# Reviewing a minibinder against epoxyqueuosine reductase QueH

Target, bacterial QueH: MSRLLLHLCCGPCATYPVPHLRGLGYDVTGLWFNPNVQPEAEHAQRQASARRYAELAGLPLIVLPYETERFLAATAGHEERPERCRRCYRLRLEETARVARREGFDIFSTTLLISPYQDLLALRDIGQEAAERHGVQYYGHSMRRGYSQRGPLARQYGLYLQQYCGCAHSRAEREAQLLQSHNPRPAQRAAETLCEQSFPSREASRPDSMGDEGRRR

Starting binder: MRRRERAAARVYKELSEEQKEKLEEDLGPDALNVIYAQLGIRGDPKFSEEEYEEIARRFVEEILKLQ

Predicted structure:
């Protein structure tokens, strides 16, 4: 049975990929490495949620140090989308590949592949580059099929549903987006994204039920 | 309708039913909406409709290769 190391971007995002990958015959272990999540209190809350899911799913979980300074270094001078996010993907996928090689895993993947708000081709390409560099395989297929179950399963399991992707830049972008939604102009701008279904969540001032990694902002 | 929405719709309409089924196996029943979201992530607000179509076609082609 091939051993797969699965990077967890959050607890809710793991709820489909874990059973899916196990169904394909993989022996799955989770990896927690998210230096991008800011502030530290938010990182702690997301990590606790991932640990809770791992307990519920009987998922072995490797937890690396927070090390947010690595994210700051990786994105220094490249603090706008899309380059910021590509550097963020690279940081996390490179570390996942490195740990996979070191710990004797055959293949790695990431729960980022569930989200319609992530750059799926960038995740595929960057993960494949990391796999080649470290001599392991990469499962780079989209797992977006399970996205609609993310919210219901998170609520069922009592997992934290985050309101922005993770970094301070994405938090600021989300806050700016919410401010604009109290203004008629946001409807015109929002038509350029699939986040239109999430506008009621923003306007209702409740936790974003989409709980995705920040709807990119 | 915005340029991105039209581009996503046109590219999706070009697909055979078999291709749509394969795309939905990977992306779920909202495959068209996923294509649209990817244009916002990978594109630029200044892109023409044709430039958005090219991004959308590339995305679909790459997803279908994984099938």
């Amino acid at each position: 049975m091939s051993r797969l190391l699965l990077h967890l971007c959050c607890g809710p995002c793991a709820t489909y990929p874990v059973p899916h990958l196990r169904g394909l015959g993989y022996d799955v272990t989770g990896l927690w490495f998210n230096p991008n999540v800011q502030p530290e209190a938010e990182h702690a809350q997301r990590q606790a949620s991932a640990r809770r899911y791992a307990e519920l799913a009987g998922l072995p979980l490797i937890v690396l140090p927070y090390e947010t300074e690595r994210f700051l270094a990786a994105t220094a001078g490249h603090e706008e989308r899309p380059e910021r996010c590509r550097r963020c993907y690279r940081l996390r996928l490179e570390e996942t590949a490195r740990v996979a090689r070191r710990e004797g895993f055959d293949i790695f993947s990431t729960t980022l592949l569930i989200s319609p708000y992530q750059d799926l081709l960038a995740l595929r390409d960057i993960g494949q580059e990391a796999a080649e560099r470290h001599g392991v395989q990469y499962y780079g297929h989209s797992m977006r099929r399970g996205y609609s179950q993310r919210g219901p399963l998170a609520r069922q399991y009592g997992l934290y549903l985050q309101q922005y992707c993770g970094c301070a830049h994405s938090r600021a972008e989300r806050e700016a987006q919410l401010l604009q939604s109290h203004n008629p102009r946001p409807a015109q701008r929002a038509a350029e994204t699939l986040c239109e279904q999430s506008f009621p969540s923003r306007e209702a001032s409740r936790p974003d039920s989409m709980g995705d990694e920040g709807r990119r902002r | 309708m915005r340029r991105r929405e039209r581009a996503a719709a046109r590219v999706y309409k070009e697909l055979s039913e078999e291709q749509k089924e394969k795309l939905e196996e990977d992306l779920g029943p909202d495959a068209l909406n996923v294509i649209y979201a990817q244009l916002g992530i990978r594109g630029d607000p200044k892109f023409s409709e044709e430039e958005y179509e090219e991004i959308a076609r590339r995305f679909v082609e790459e997803i279908l290769k994984l099938q």

The binder has 67 residues, and every residue numbered higher belongs to the target. In the starting model, binder helix 3 lies along the target loop from Pro116 to Asp119, helix 4 covers Leu120, Leu121 and Arg124, and Glu24 in helix 2 makes a backbone hydrogen bond to Arg145. All structures and outcomes here are model predictions, and none has been tested experimentally.

## Helix 2 and the binder's amino terminus

The first mutant combines E25Q, D26E and L27Y in helix 2. The original residues only graze the target, around Leu120, His141, Ser142, Arg144 and Arg145. Against the starting design, it likely loses on binding. It has no reliable pose, so neither a particular contact nor a single replacement can be blamed.

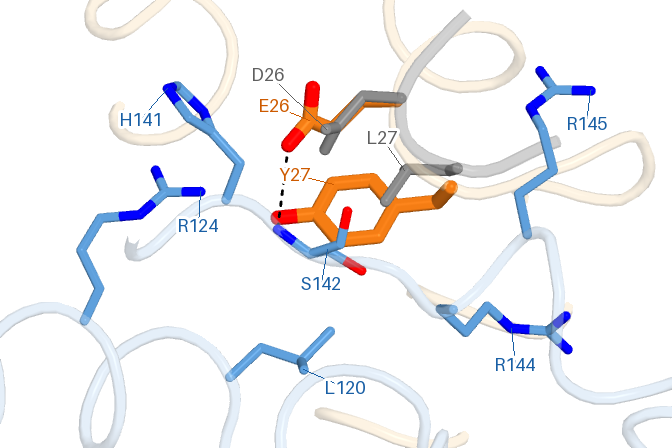
L27Y and D26E near target Leu120, His141, Ser142, Arg144 and Arg145, with old side chains gray, new ones orange and target residues blue. Dashes in these pictures mark polar contacts in a single prediction; some don't hold up in repeat predictions, and the text doesn't count them.

R2S shortens a helix 1 arginine that brushes target Gln188. The predicted binding outlook is neutral. The pose moves and Ser2 makes no lasting contact, suggesting that the arginine contributes little.

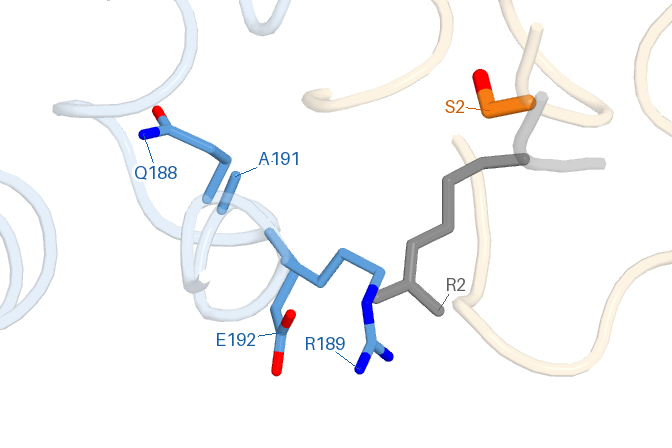
R2S near target Gln188, Arg189, Ala191 and Glu192.

## The target's 116–121 segment and its flanks

Q38Y replaces a helix 3 glutamine that hydrogen-bonds to the backbone of target Pro116, Gln118 and Leu120 and rests against Leu120. The way I read the prediction, this is a loss for binding. The mutant has no dependable pose. A glutamine amide can both donate and accept hydrogen bonds in a small space, an arrangement that a bulky tyrosine probably cannot reproduce.

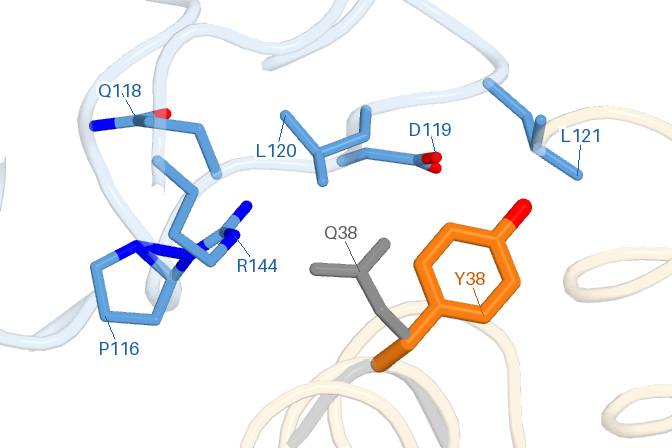
Q38Y overlaid on the earlier pose, with target Pro116, Gln118, Asp119 and Leu120.

The next mutant carries E5A, E24D and E62Q. Binder Glu5 has no stable contact, Glu24 makes the backbone bond to Arg145, and Glu62 packs against Leu121 and Arg124, forming a salt bridge with the latter. These replacements are predicted to make the binder less potent than the best design so far. The pose becomes uncertain. Removing the charge that pairs with Arg124 is a plausible cause, though E62Q is not tested alone.

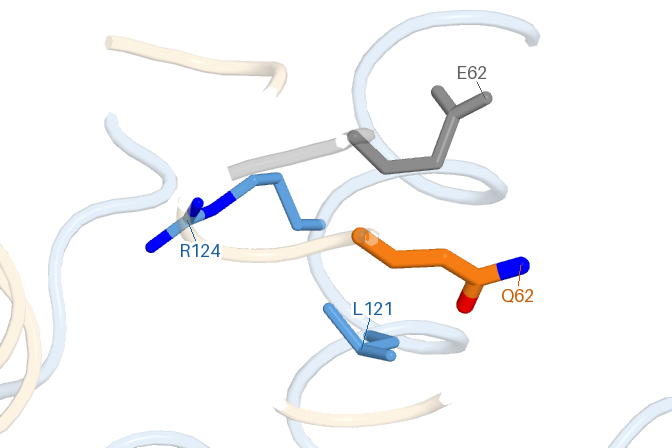
E62Q beside target Leu121 and Arg124.

E25D shortens a helix 2 acid that skims target Arg145. Against the best design so far, it likely ties on binding. Asp25 has no persistent contact, and in the shifted pose binder Asp26 picks up a backbone hydrogen bond with Ser142, to no evident benefit.

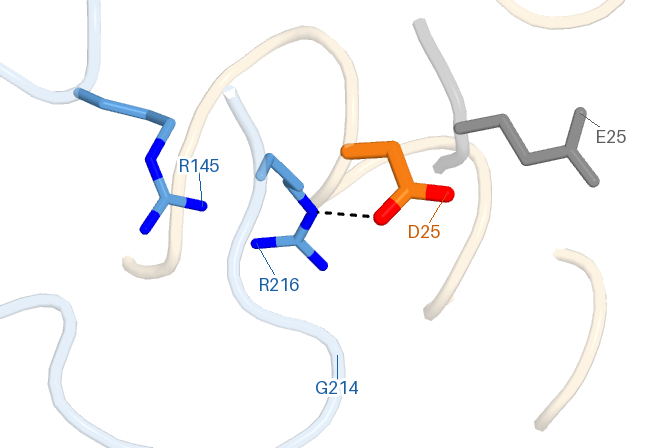
E25D near target Arg145, Gly214 and Arg216.

R42S removes a helix 3 arginine that packs against target Asp119 and Leu121 and forms a salt bridge with Asp119, but also lies near the positive Arg86. The computed binding outlook is unchanged. Ser42 hydrogen-bonds to Asp119. As the pose adjusts, binder Arg58 gains packing with Leu121 and a salt bridge with Asp125, while Gln38 loses its packing with Leu120. These changes may roughly cancel.

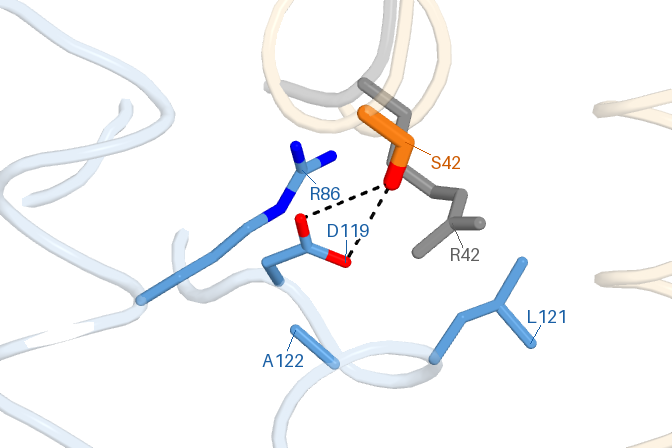
R42S among target Arg86, Asp119, Leu121 and Ala122.

## The edge at target His141 and Ser142

D26E, now alone, adds one methylene to a helix 2 aspartate that only brushes target His141, Ser142, Arg144 and Arg145. As I read the models, it is a large gain for binding, and this mutant becomes the best design so far. In a shifted pose, Glu26 packs against His141 and hydrogen-bonds to both His141 and the Ser142 backbone. The extra length probably brings the carboxylate within reach of both partners. The first mutant's predicted loss therefore seems to involve E25Q, L27Y or the combination.

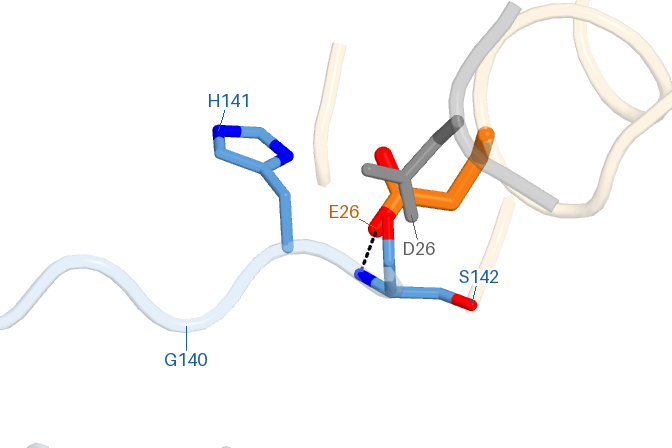
D26E beside target Gly140, His141 and Ser142.

E26A cuts that glutamate, bonded to His141 and Ser142, back to a methyl group. It is expected to leave the binder less potent than the best design so far. Ala26 only grazes the target, having neither the reach nor the polar atoms for those bonds. The pose shifts, with binder Leu27 now packing against Arg144 and Glu62 losing a backbone hydrogen bond with Arg124.

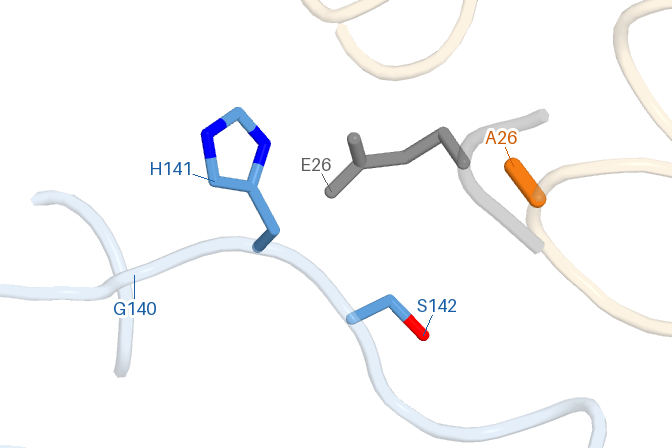
E26A beside target Gly140, His141 and Ser142.

## Around target Leu121, and helix 1

R4K, R42Y and E62S come together. Binder Arg4 skims Arg217, while Arg42 pairs with Asp119, touches Leu121 and sits near Arg86. Glu62 packs against Leu121 and holds Arg124 by a salt bridge and a backbone hydrogen bond. Against the best design so far, this mutant likely loses on binding. Lys4 makes no lasting contact. Tyr42 hydrogen-bonds to Asp119 and packs against it and Leu121, and Ser62 keeps the Leu121 contact and the backbone bond. Both salt bridges are gone, however. Since R42S is tolerated earlier, the one to Arg124 is the likelier cost.

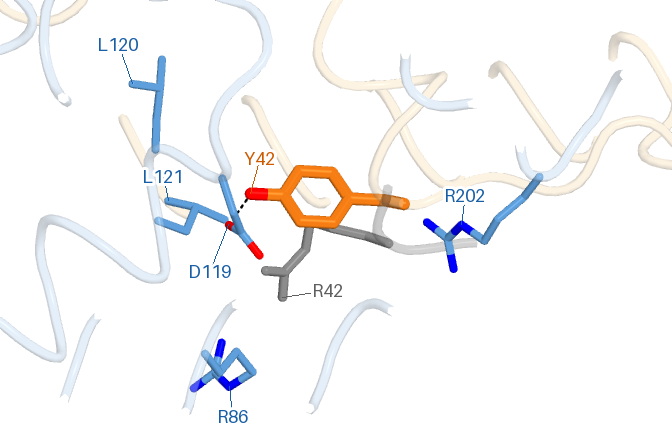
R42Y among target Arg86, Asp119, Leu120 and Leu121.

R4K alone changes only the helix 1 arginine that brushes target Arg217. Its predicted binding outlook is neutral. The pose moves and Lys4 again finds no regular partner, which points to positions 42 and 62 for the previous result.

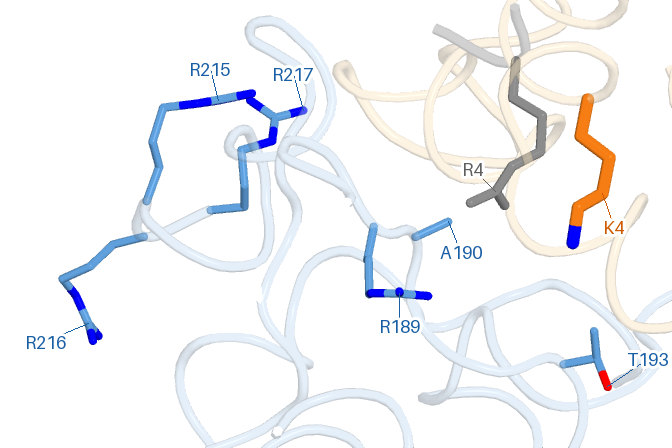
R4K near target Arg189, Thr193 and Arg217.

## Target Pro116 and Tyr117, and the binder's outer surface

Another mutant combines L27D, A37D and P45W. Binder Leu27 grazes Leu120, Ser142 and Arg144, Ala37 rests against Tyr117, and the loop residue Pro45 has no stable contact. I read the prediction as a large loss for binding. No trustworthy pose emerges. Putting charges at two nonpolar positions could disturb the interface or the binder's fold, but the three replacements cannot be separated.

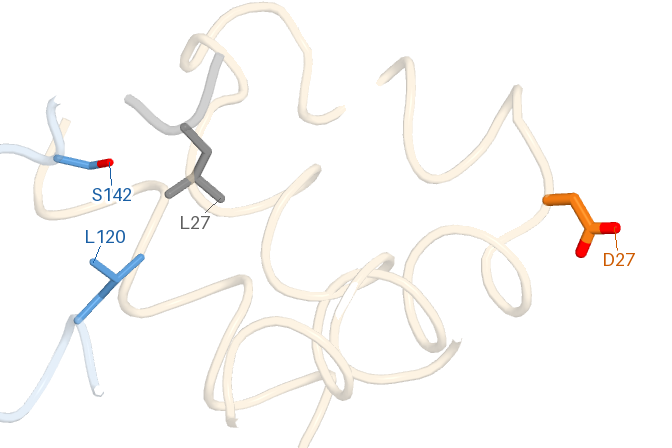
L27D overlaid on the earlier pose, with target Leu120 and Ser142.

Y52F removes the hydroxyl from a helix 4 tyrosine that makes no consistent target contact. The mutant is predicted to be about as potent as the best design so far. Although the pose shifts, Phe52 also stays clear of the target, so the hydroxyl appears dispensable.

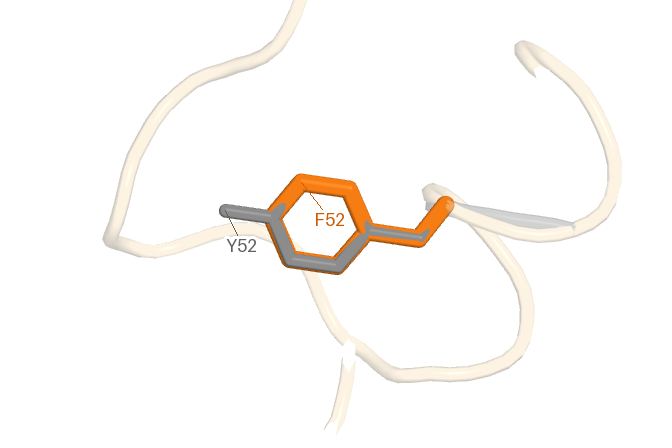
Y52F with the earlier binder overlaid on the new pose, and no target residue close enough to draw.

A37I enlarges the helix 3 alanine that rests against target Tyr117. Against the best design so far, it likely wins on binding by a wide margin, and it is carried forward along with D26E. With some movement of the pose, Ile37 packs against Pro116 as well as Tyr117. The branched hydrocarbon probably covers ring surfaces that alanine is too small to reach.

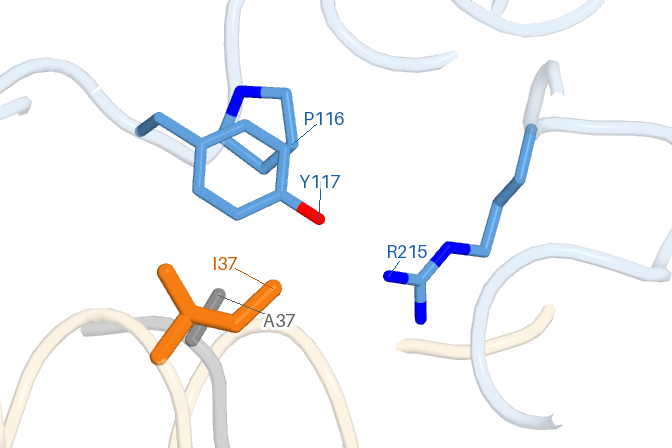
A37I against target Pro116 and Tyr117.

E21R, N33R and R42L follow as one mutant. Binder Glu21 has no lasting contact, Asn33 skims Arg206, and Arg42 pairs with Asp119 and packs against Leu121. The predicted binding outlook is positive, and all three join the best design so far. In the shifted pose, Arg21 has no regular partner, Arg33 sits near the like-charged Arg144, and Leu42 only brushes Asp119 and Leu121. These contacts do not explain the gain, and no single replacement can take the credit.

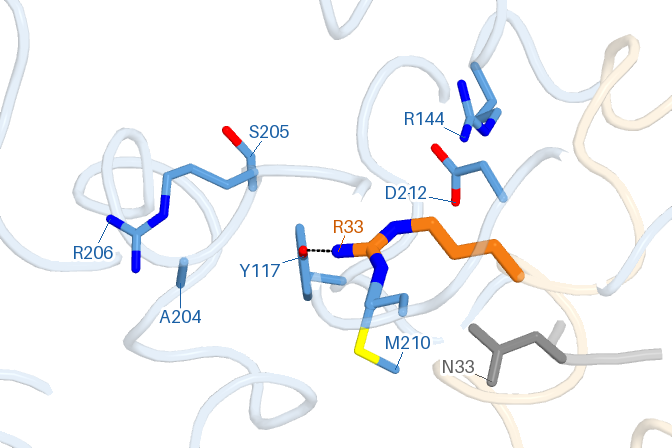
N33R near target Tyr117, Arg144 and Arg206.

The next mutant carries K20R, R33D and L66S. Binder Lys20 has no stable contact, Arg33 lies near Arg144, and Leu66 packs against Arg124. By my reading of the models, it is a loss for binding. The pose shifts, neither Arg20 nor Asp33 holds a contact, and Ser66 merely grazes Arg124 and His141. Lost leucine packing may outweigh any relief of charge repulsion, though neither effect is isolated.

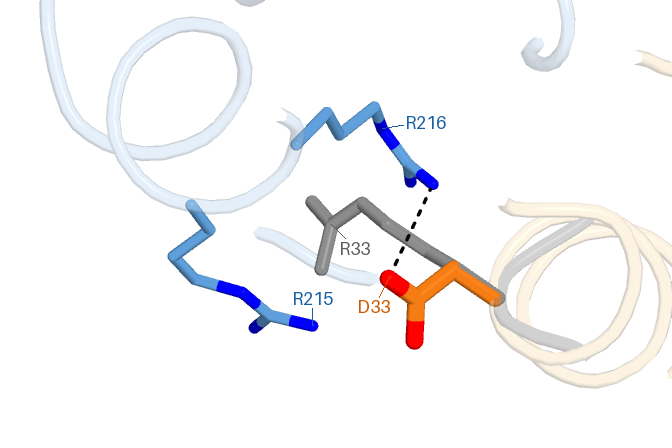
R33D with the earlier binder overlaid on the new pose, near target Arg215 and Arg216.

## Helix 2 and the target's 141–145 segment

E26I replaces the binder glutamate that packs against and hydrogen-bonds to His141 and Ser142. It is expected to make the binder far less potent than the best design so far. The pose changes, and Ile26 only skims Ser142, Arg144 and Arg145. Taken with aspartate and alanine, this suggests that the position needs both length and a hydrogen-bond acceptor, for which nonpolar bulk is no substitute.

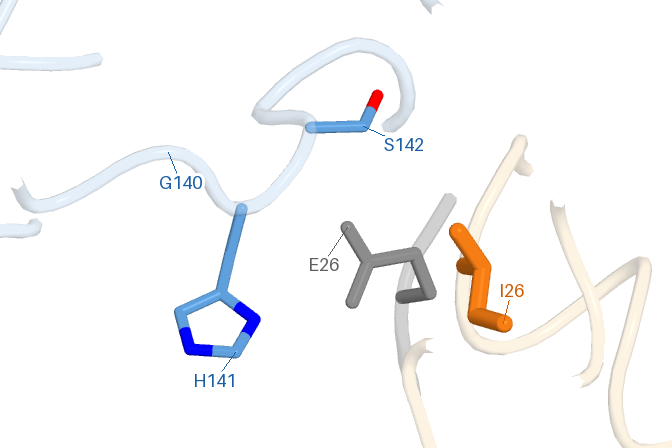
E26I beside target Gly140, His141 and Ser142.

E17K reverses the charge of a helix 2 residue with no persistent target contact. Against the best design so far, it likely ties on binding, and it is not kept. Lys17 finds no partner either, and binder Val34 loses its packing with Pro116 as the pose moves, at no apparent cost.

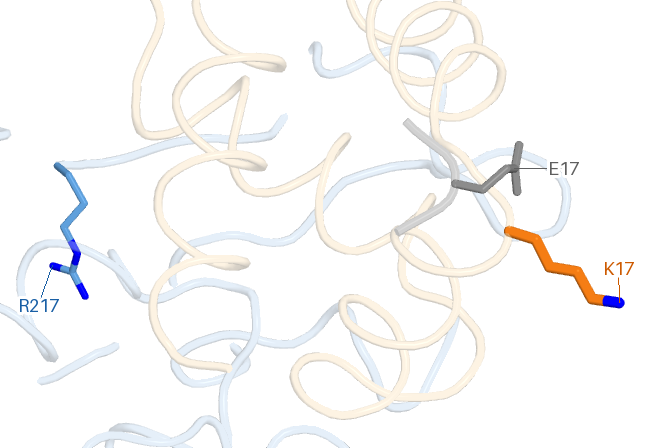
E17K with target Arg217.

## What the target wants

The best design overall carries E21R, D26E, N33R, A37I and R42L. It has a confidently modelled interface and is predicted to bind far better than the start.

Final binder: MRRRERAAARVYKELSEEQKRKLEEELGPDALRVIYIQLGILGDPKFSEEEYEEIARRFVEEILKLQ

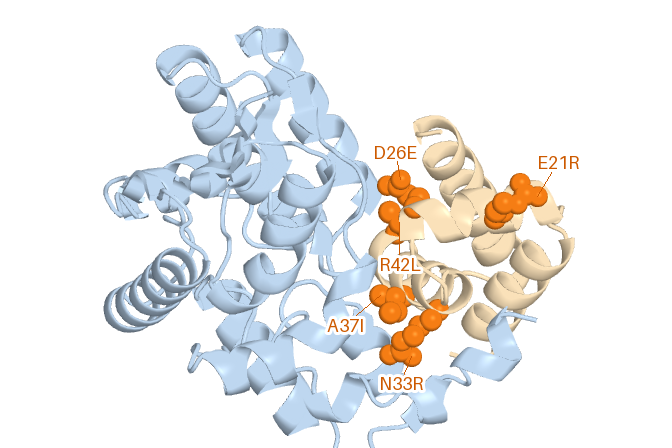
The final complex, with the target pale blue, the binder pale orange and side chains that differ from the start as orange spheres.

The predictions favor a binder that combines nonpolar cover with well-placed hydrogen bonds. The clearest preferences are glutamate at binder position 26, reaching target His141 and Ser142, and isoleucine at 37, covering Pro116 and Tyr117. Gln38 is worth keeping for its bonds to the backbone of Pro116, Gln118 and Leu120.

Binder Val34, Ile41 and Phe59 supply further packing along target residues 116–121, and Glu24 keeps its backbone bond to Arg145, though none of these is varied alone. The models also favor keeping Glu62 and Leu66 against Arg124, on evidence from combined replacements. Position 42 does not appear to need its salt bridge, and the single replacements at 2, 4, 17, 25 and 52 make little predicted difference.

The predictions argue against short or nonpolar side chains at 26, tyrosine at 38 and, less certainly, loss of the charge at 62 or aspartate at 27 and 37.